Scientist: The target is a cytidylate kinase-like family protein from Chloroflexota: MSAVTVSRQVSSHGDELAALVAQRLGWRLVSRELINQAAREAGVPEVALAEMDELGLLNIRPSARGWRAYRMQVERILHNLADEGNVVIVGRGGQVVLRTRPDVLHVRVVAPLEMRLSWLQQERGLSREAAVAHLEASCRTRARYIRRSYHVDVNDPALYHLVINTGLLSFEQAANLIIQALREIGGL

The starting antibody Fv, with heavy (H:) and light (L:) chains each numbered sequentially, is: VH: EVQLVESGGGLVQPGGSLRLSCAASGFTLKYKLMHWVRQAPGKGLEWVASILGIVNVTYYADSVKGRFTISADTSKNTAYLQMNSLRAEDTAVYYCARSNGDLFFTSQAFAYWGQGTLVTVSS VL: DIQMTQSPSSLSASVGDRVTITCRASQSGIISVAWYQQKPGKAPKLLIYSTSSLQSGVPSRFSGSRSGTDFTLTISSLQPEDFATYYCQQENSRSPTFGQGTKVEIK

Backbone model:
């Protein structure tokens, strides 16, 4: 029974790579629906809105109690998914919460800044200036979540078994490496 | 403006084959999760297949696995549904649809739909 | 697959009435639901996504909610243009499934 956690830079195509890995393994893929479930189970739907507002446009500020309730449910759900196994989990601090589980592989996906900007422009129809602003705001929000929740730097390579650069590897090459790393830790 | 235009529907005998096309405009198809959804006459909606073109990840309803193949041609900004071993119960209007928002991690709802193309499987 | 059982199969209501349609999922867990409106001869139109989020351009009289495995579409004050069939859909990207539909007739 095993799992893979995927953390990723904004616009690195880490979500797409996670989908490919899940398909090749025949595994479940879990991502943002975790946010909505955790918020509902904690009785703090405003936290889900705050987490989905990566650009910070809504200025939503849940209480400290609300954040703790949400985090407890996220952690419970993450442990339940790892117990069920055969799951690829995207985001939400899985690399920290599940760190003590020896058959869970922790992956971070990165790509060169100029490639990430170019992809974001194509995907969202943005000018370069707007793409830079979008990327900066989203990066701050994601880094803030991990730092606030777990007091770590999401960019710390020590959190991961593997750091994959999708600007230098094809999706097929990247998926092959992730699956092989999973075999090496005894997860297959 | 986002537009989806289906084509390729028609009358076909049981056991036959047909290929549907969904020409997309107003967005780059490979970055979006694309779907086929069908509706038999007088019946409800049934999801058929999905594709994420940038990584060629596909999903199929159990009712069509092994018989239908979804694909995408990124150079033509077009998705396809190859339907083989057709049965009478495959008779339906086939809709092409696109997910809402960012891929399958933001919303998996079908925000954009074509007008549909009718497939009739009858001897 | 997660089955969605929708109720009622049809209903009649007057303009201004509050209308509630329910969709029950066959499993608990990580589930999100979308709601669609479909008029005869037309493609479906997305109303609600992610259980409670209103799609752009949809009137605010439409809302969605969840209690356990029960998902609800509410029309707070029915309008003449709301005559249609409504479908729920669980949003699992691997195997989304639809409810059977609810026909809303306006008296």
């Amino acid at each position: 029974m095993s799992a893979v956690t995927v953390s990723r830079q904004v616009s690195s195509h880490g979500d797409e790579l996670a989908a490919l890995v899940a398909q090749r393994l025949g595994w479940r893929l879990v991502s943002r629906e975790l946010i909505n479930q955790a918020a509902r189970e904690a009785g703090v739907p405003e936290v889900a809105l705050a987490e989905m507002d990566e650009l910070g446009l809504l200025n939503i500020r849940p209480s400290a109690r609300g954040w703790r309730a949400y985090r407890m449910q996220v952690e419970r759900i993450l442990h339940n998914l790892a117990d069920e196994g055969n799951v690829v989990i995207v985001g939400r601090g899985g690399q920290v919460v599940l760190r003590t589980r020896p058959d869970v592989l922790h992956v971070r996906v990165v790509a060169p800044l100029e490639m990430r900007l170019s992809w974001l422009q194509q995907e969202r129809g943005l000018s370069r200036e707007a793409a830079v602003a979008h990327l900066e705001a989203s990066c701050r929000t994601r880094a803030r979540y991990i730092r606030r929740s777990y007091h770590v730097d999401v960019n710390d390579p020590a959190l991961y078994h593997l750091v994959i650069n999708t600007g230098l590897l094809s999706f097929e090459q990247a998926a092959n490496l992730i699956i092989q790393a999973l075999r090496e830790i005894g997860g297959l | 403006e986002v537009q989806l235009v289906e084509s390729g529907g028609g009358l076909v005998q049981p056991g036959g084959s047909l290929r549907l096309s969904c020409a997309a405009s107003g967005f780059t198809l490979k970055y979006k999760l694309m779907h086929w959804v069908r509706q038999a006459p007088g019946k409800g909606l049934e999801w058929v297949a999905s594709i994420l073109g940038i990584v060629n990840v596909t999903y199929y309803a159990d009712s069509v696995k092994g018989r239908f193949t979804i694909s995408a041609d990124t150079s033509k900004n077009t998705a396809y549904l190859q339907m083989n071993s057709l049965r009478a119960e495959d008779t339906a209007v086939y809709y092409c649809a696109r997910s809402n928002g960012d891929l399958f991690f933001t919303s998996q709802a079908f925000a954009y739909w074509g007008q549909g193309t009718l497939v009739t499987v009858s001897s | 697959d997660i089955q969605m059982t929708q109720s009622p199969s049809s209903l009649s209501a007057s303009v201004g009435d509050r209308v509630t349609i329910t969709c029950r999922a066959s499993q608990s867990g990580i589930i999100s639901v979308a709601w669609y409106q479909q008029k005869p001869g037309k493609a479906p139109k997305l109303l609600i996504y992610s259980t409670s989020s209103l799609q752009s351009g949809v009137p605010s009289r439409f809302s969605g909610s969840r209690s356990g495995t029960d998902f609800t579409l509410t029309i707070s004050s029915l309008q003449p243009e709301d005559f249609a069939t409504y479908y729920c859909q669980q949003e699992n990207s691997r195997s989304p499934t639809f409810g059977q539909g609810t026909k809303v007739e306006i008296k």

Colleague: Every structure here is computed, as is every verdict on whether binding rises, falls or holds; none is measured.

Scientist: How would H:Tyr59Leu + L:Thr51Lys change engagement with the target?

Colleague: It is predicted to weaken it greatly. In the parent, H:Tyr59 in CDR-H2 only grazes target Ala19, and L:Thr51 in CDR-L2 grazes target Arg40. A lysine there might repel the arginine, but the mutant has no reliable pose, so neither swap can be singled out.

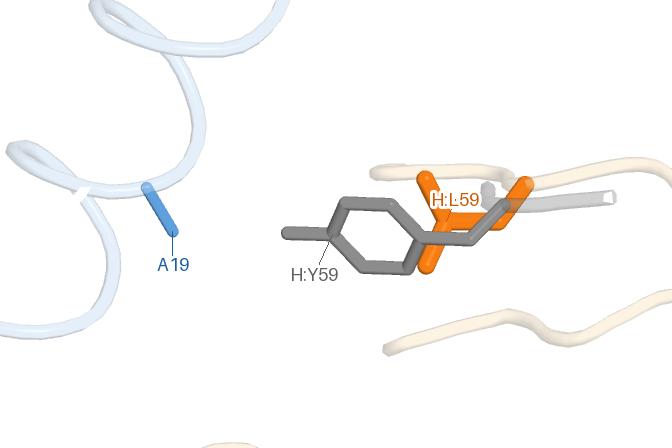
H:Tyr59Leu near target Ala19, with the old side chain gray, the new one orange and target residues blue, as in all close-ups. In every panel, a dashed line is a polar contact in that particular model; the text goes by what most predictions agree on, which may be fewer bonds.

Scientist: Imagine a mutant differing only by H:Val55Met + H:Leu103Phe. How would its affinity compare?

Colleague: Predicted affinity is much lower. H:Val55 in CDR-H2 rests against target Glu16 and Phe171, while H:Leu103 in CDR-H3 makes no lasting contact. Both replacements are larger and could crowd the interface, though no trustworthy complex emerges to show it.

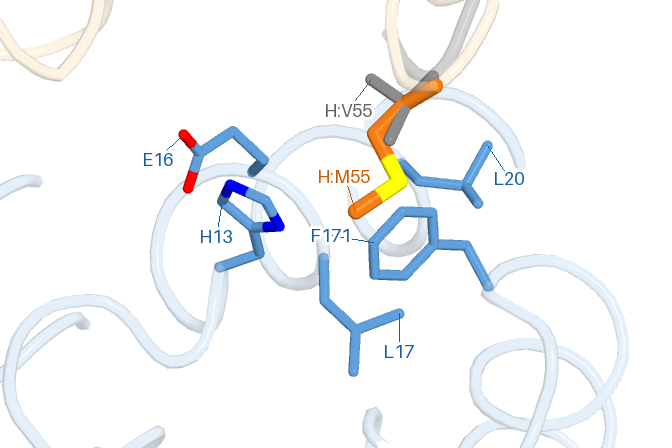
H:Val55Met among target His13, Glu16, Leu20 and Phe171.

Scientist: Where does H:Val55Ile + H:Phe105Trp stand relative to the parent?

Colleague: Behind it, in the predictions. H:Ile55 keeps the valine's partners and adds target Ala19 and Leu20, and H:Trp105 in CDR-H3 meets target Asp15 and Leu29 as the phenylalanine does. But the binder shifts, gaining a salt bridge from L:Arg66 to target Glu41 while H:Leu52 leaves target Glu16 and L:Ile30 leaves target Glu33. The added bulk may displace it.

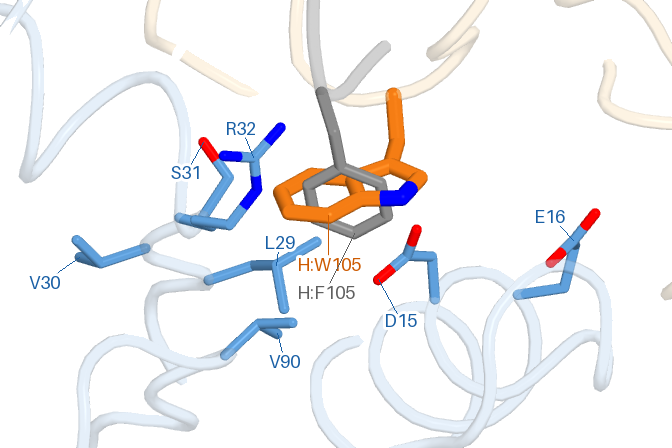
H:Phe105Trp near target Asp15 and Leu29, with the old binder laid onto the new pose.

Scientist: What affinity change is expected for H:Ile54Arg + L:Ile30Lys?

Colleague: A large predicted decrease. H:Ile54 in CDR-H2 lies against target His13, Glu16 and Phe171, and L:Ile30 in CDR-L1 against target Glu33, Gln37 and Leu81. No dependable pose remains. Putting charges beside those nonpolar residues may cost more than the nearby glutamates can repay.

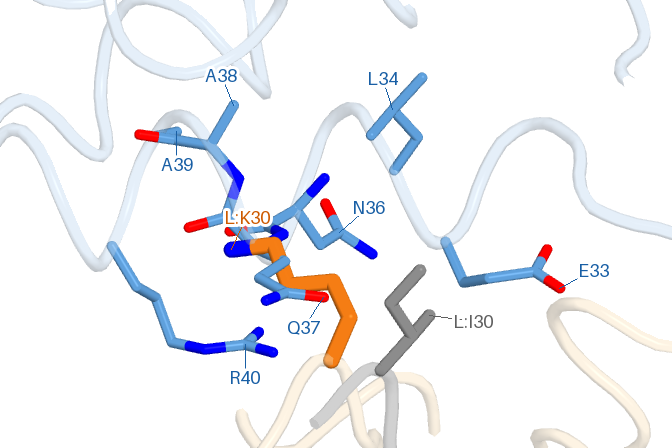
L:Ile30Lys near target Glu33, Leu34 and Gln37, with the mutant laid onto the parent's pose.

Scientist: Does H:Phe104Leu bring about stronger binding?

Colleague: Yes, stronger binding is predicted, and this becomes the parent. The CDR-H3 phenylalanine leans on target Leu29, whereas the leucine only brushes target Asp15, Glu16 and Ala19. The gains lie elsewhere: L:Ile30 trades target Glu33 for Leu34, L:Ser50 forms a backbone hydrogen bond with target Gln37, and L:Arg66 leaves the like charge of target Arg40 to pair with Glu41. Perhaps the smaller side chain lets the light chain settle.

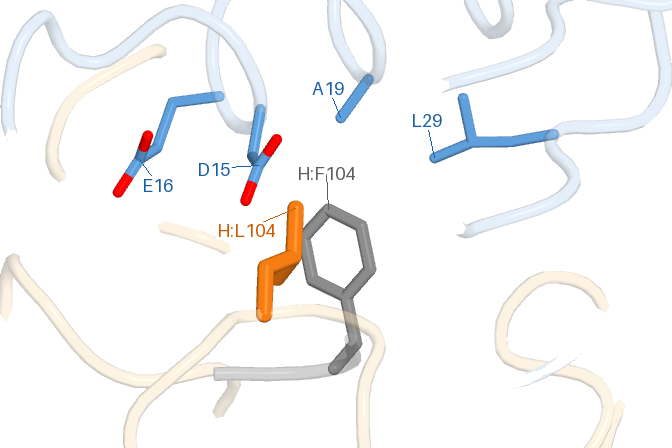
H:Phe104Leu beside target Asp15, Glu16, Ala19 and Leu29.

Scientist: Is H:Tyr31Arg + H:Ile54Thr worse at binding than that parent?

Colleague: Yes, far worse by prediction. H:Tyr31 in CDR-H1 hydrogen-bonds to target Gln122 and touches Glu123. The arginine gives up that bond for salt bridges to target Glu16 and Glu123, while H:Thr54 loses target His13. Exposed salt bridges compete with water, so they may not offset what is lost.

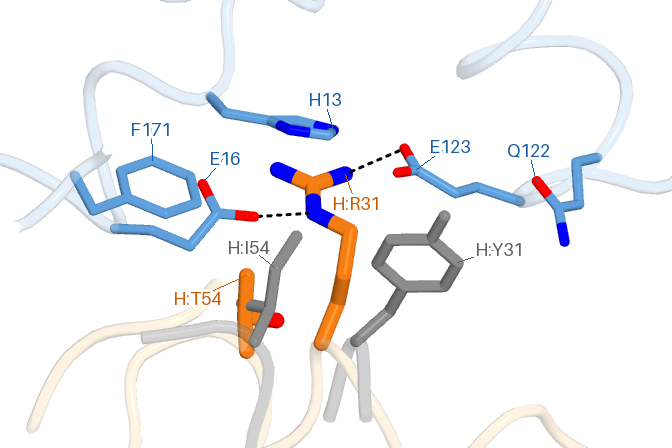
H:Tyr31Arg + H:Ile54Thr with target His13, Glu16, Gln122, Glu123 and Phe171.

Scientist: What would H:Ile54Lys + H:Phe105Leu do to engagement?

Colleague: The modelled engagement weakens sharply. H:Lys54 bridges to target Glu16 and Glu123 but abandons Phe171, and H:Leu52 slips off Glu16. H:Leu105 keeps target Asp15, Leu29 and a backbone hydrogen bond with Ser31, exchanging Ala19 for Val90. The lysine looks the likelier culprit, though it isn't tested alone.

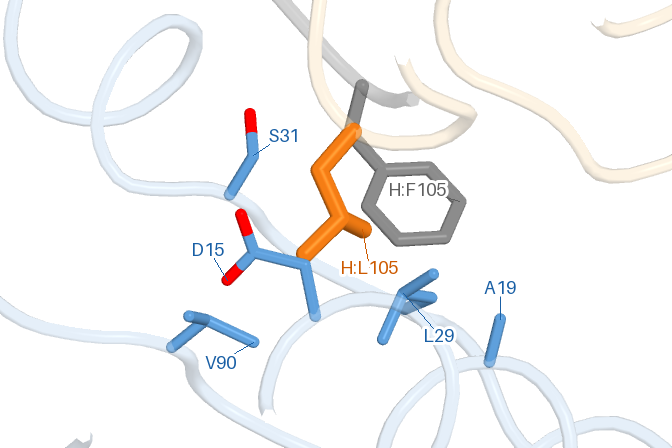
H:Phe105Leu among target Asp15, Ala19, Leu29, Ser31 and Val90.

Scientist: Suppose the only differences are H:Leu103Glu + H:Phe105Leu. How does affinity compare?

Colleague: It is predicted to be higher, and both swaps carry forward. H:Leu103 skims target Asp15, Arg32 and Glu33; the glutamate sits near target Asp15 and Glu54, like charges that hardly explain a gain. H:Leu105 still touches target Asp15, Leu29 and Ser31, without the backbone bond. L:Ile30 gains target Glu33 and Gln37, while L:Ser50 and L:Arg66 lose their recent bonds. Credit can't be divided, but leucine at H:105 is evidently acceptable, which strengthens the case against H:Lys54.

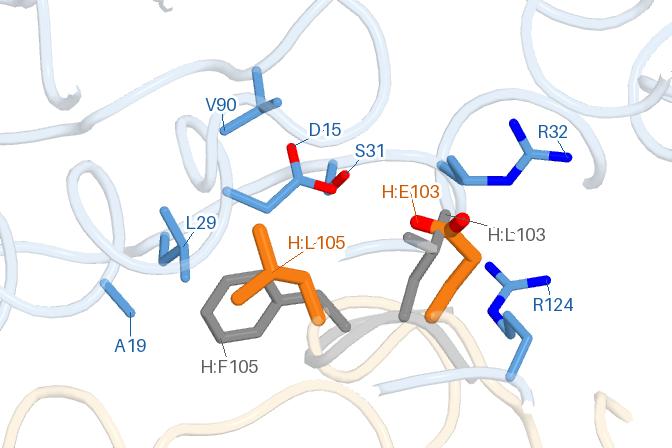
H:Leu103Glu + H:Phe105Leu near target Asp15, Leu29, Ser31 and Arg32.

Scientist: Where does H:Leu52Tyr + L:Asn92Asp stand?

Colleague: Far behind the parent in predicted binding. H:Leu52 in CDR-H2 touches target Glu16, and the tyrosine holds no contact. Position L:92 in CDR-L3 stays clear of the target either way. H:Ile54 also loses target His13, and L:Ile30 its backbone bond with target Gln37, so the ring may be unsettling the fit.

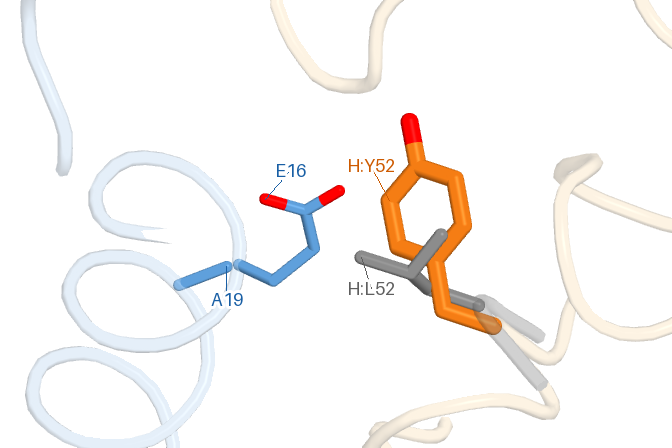
H:Leu52Tyr beside target Glu16 and Ala19.

Scientist: What change is expected from L:Ile30Leu + L:Arg94Gln?

Colleague: An increase in predicted affinity, making this the parent. L:Leu30 keeps target Leu34 and Leu81, trades Glu33 and Gln37 for Ile77, and makes a backbone hydrogen bond with Arg28. In CDR-L3, L:Arg94 bonds to the backbone of target Gly26 and touches Trp27; the glutamine bonds to the backbone of Trp27 and Leu29 and lies along Arg28 and Leu29. Leucine plausibly suits that nonpolar patch, and a neutral amide, which both donates and accepts hydrogen bonds, suits a strand edge. Either swap could be responsible.

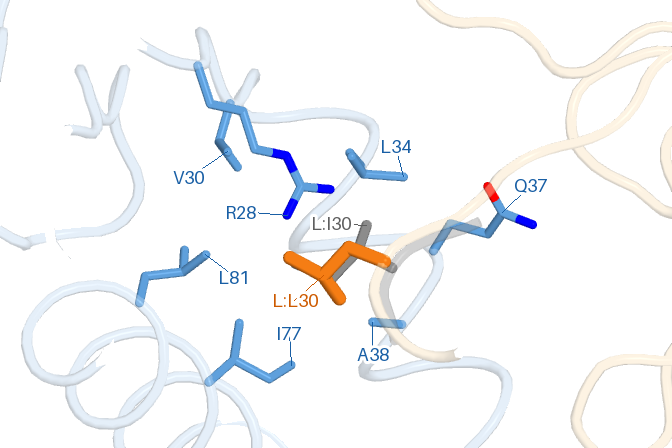
L:Ile30Leu among target Arg28, Leu34, Ile77 and Leu81.

Scientist: Does H:Val57Arg give stronger binding?

Colleague: No, predicted binding weakens greatly. The CDR-H2 valine sits against target Leu20 and Gln23. Arginine keeps Leu20 and reaches target Glu172 for a salt bridge, but loses Gln23. Backbone bonds also vanish between H:Leu105 and target Ser31, and between L:Gln94 and target Leu29. The long side chain seems to disturb contacts well beyond its own.

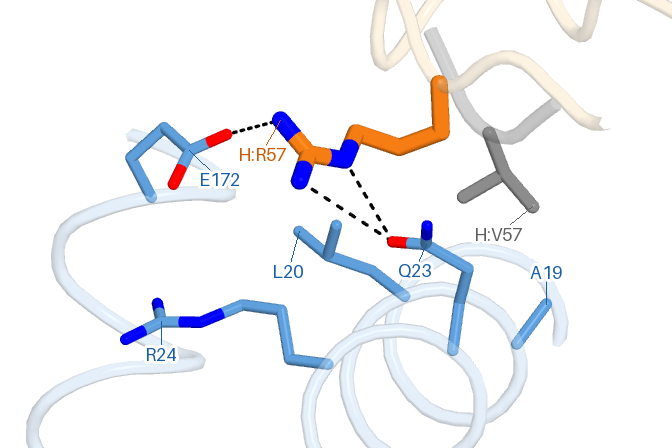
H:Val57Arg near target Leu20, Gln23 and Glu172.

Scientist: Is H:Leu105Tyr worse than the parent?

Colleague: No, they are predicted to be comparable, so leucine stays. Tyrosine keeps target Leu29 and picks up Ala19, giving up Asp15 and the Ser31 bond. A salt bridge the parent has between H:Glu103 and target Arg142 goes too. Covering Leu29 may matter more here than the exact shape.

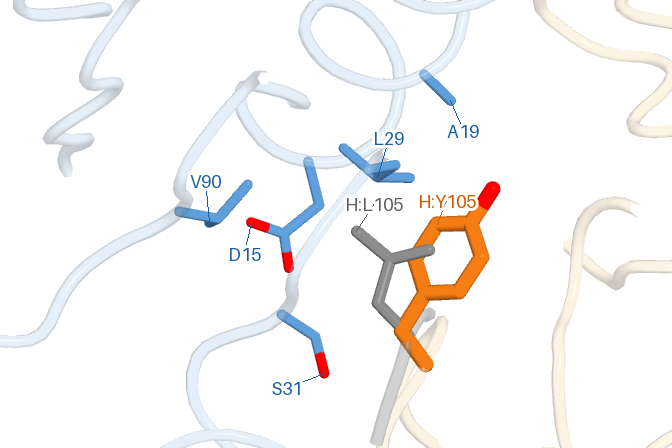
H:Leu105Tyr among target Asp15, Ala19, Leu29 and Ser31.

Scientist: How would H:Ile54Asn + H:Thr106Asp alter engagement?

Colleague: It leaves predicted engagement about unchanged, and the parent stands. H:Asn54 loses target His13 and Phe171 but hydrogen-bonds to Glu16, which may compensate. In CDR-H3, H:Thr106 touches target Glu33, while the aspartate only skims target Arg32. So position H:54 need not be nonpolar, at least in this pairing.

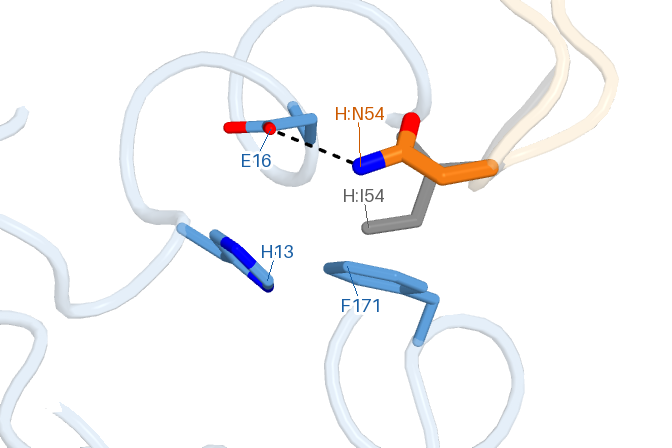
H:Ile54Asn with target His13, Glu16 and Phe171.

Scientist: Imagine H:Ile54Val + L:Leu30Val. How would affinity compare?

Colleague: Much lower, as modelled. H:Val54 retains target Glu16 and Phe171 but not His13. L:Val30 loses the leucine's whole hold on target Arg28, Leu34, Ile77 and Leu81. L:Ile31 picks up target Glu33 and Gln37, apparently too little to compensate, and H:Leu105 and L:Ser50 lose backbone bonds.

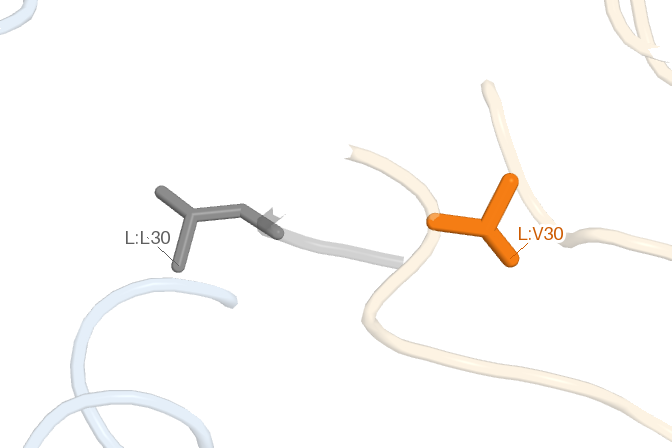
L:Leu30Val, with the old binder laid onto the new pose and no target residue close enough to draw.

Scientist: And where does L:Leu30Val stand alone?

Colleague: Behind the parent in predicted binding, though by less than the double mutant. Again the valine holds no contact, probably because it is too short for the nonpolar patch, and H:Asp102 loses its backbone bond with target Arg124. The comparison suggests H:Ile54Val adds a cost of its own.

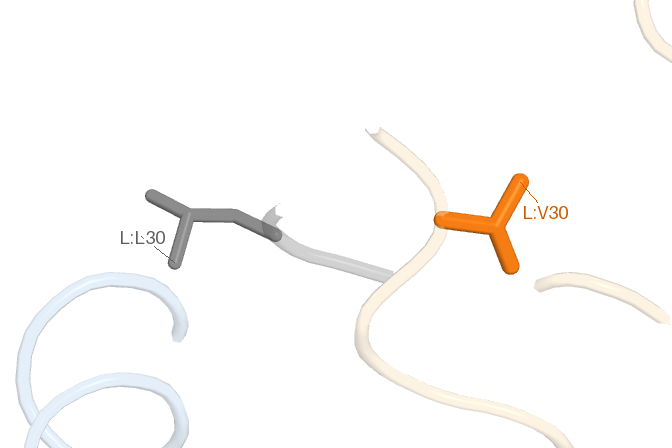
L:Leu30Val as a single swap, with the old binder laid onto the new pose and no target residue within drawing range.

Scientist: What change is expected for H:Asp102Tyr + L:Ser50Phe?

Colleague: None to speak of is predicted, so neither is kept. In CDR-H3, H:Tyr102 only grazes target Arg124, losing the aspartate's backbone bond. In CDR-L2, L:Phe50 trades the serine's hydrogen bonds with target Glu33 and Gln37 for contact with Asn36 and Met52. New packing may balance the lost polar contacts.

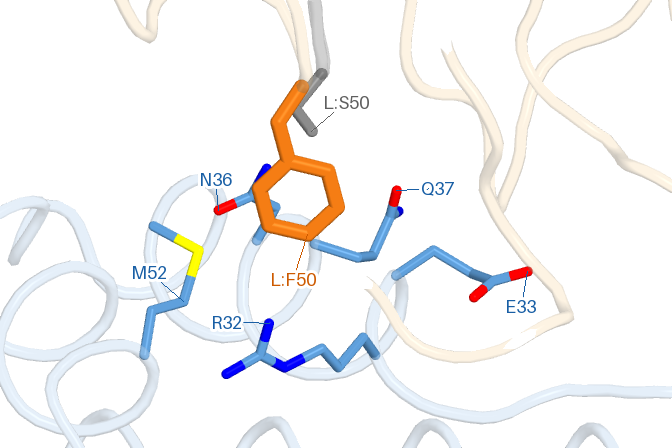
L:Ser50Phe near target Glu33, Asn36, Gln37 and Met52.

Scientist: Does H:Leu52Ile strengthen binding?

Colleague: No, predicted binding matches the parent, which is retained. The leucine's contact with target Glu16 becomes a light touch on Glu16 and Ala19, and H:Leu105 loses its bond with target Ser31. A similarly sized aliphatic side chain seems to serve equally well.

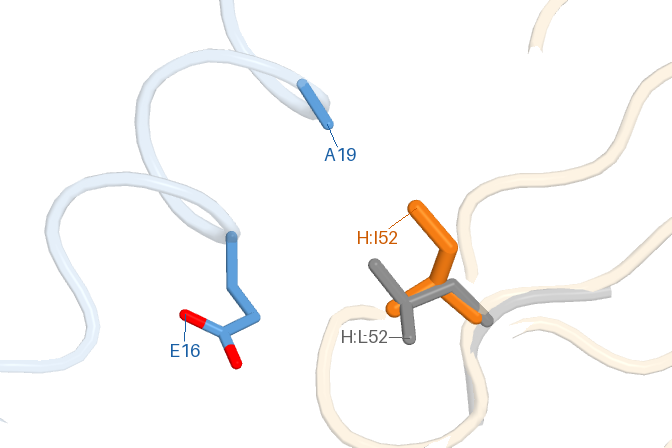
H:Leu52Ile beside target Glu16 and Ala19.

Scientist: Which design comes out best overall?

Colleague: The one carrying H:Leu103Glu + H:Phe104Leu + H:Phe105Leu + L:Ile30Leu + L:Arg94Gln. It has a confident modelled interface and is predicted to bind far better than the start: VH: EVQLVESGGGLVQPGGSLRLSCAASGFTLKYKLMHWVRQAPGKGLEWVASILGIVNVTYYADSVKGRFTISADTSKNTAYLQMNSLRAEDTAVYYCARSNGDELLTSQAFAYWGQGTLVTVSS VL: DIQMTQSPSSLSASVGDRVTITCRASQSGLISVAWYQQKPGKAPKLLIYSTSSLQSGVPSRFSGSRSGTDFTLTISSLQPEDFATYYCQQENSQSPTFGQGTKVEIK

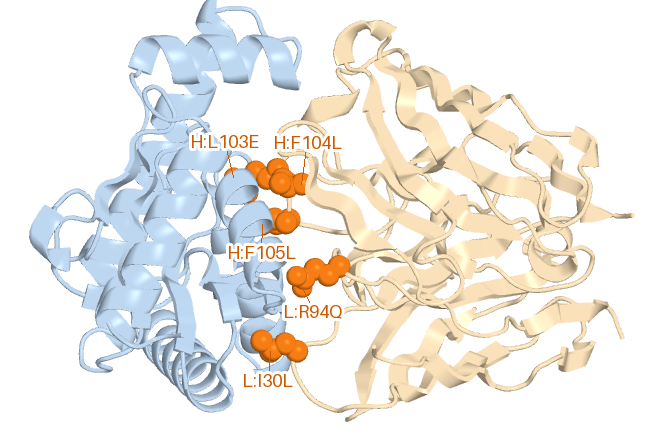
The final complex, with the target pale blue, the binder pale orange and side chains that differ from the start as orange spheres.

Scientist: What does this target want from a binder?

Colleague: The predictions favor compact aliphatic residues at H:52, H:54, H:55 and H:57, against the target surface formed by His13, Glu16, Leu20, Gln23 and Phe171, with asparagine a possible alternative at H:54. H:Tyr31 holds target Gln122 and Glu123. In CDR-H3 they favor leucine over phenylalanine at H:104, and leucine or tyrosine at H:105 to cover target Leu29. H:Glu103 ends up pairing with target Arg32 and Arg142, despite its acidic neighbors.

On the light chain, they favor leucine at L:30, reaching target Leu34, Ile77 and Leu81, together with glutamine at L:94 to bond with the target backbone at Trp27 and Leu29.

They disfavor shortening L:30 to valine and, less certainly, adding bulk at H:52 or H:55. Above all, every mutant that introduces lysine or arginine is predicted to bind far worse, even when it forms new salt bridges, although only H:Val57Arg shows this in isolation.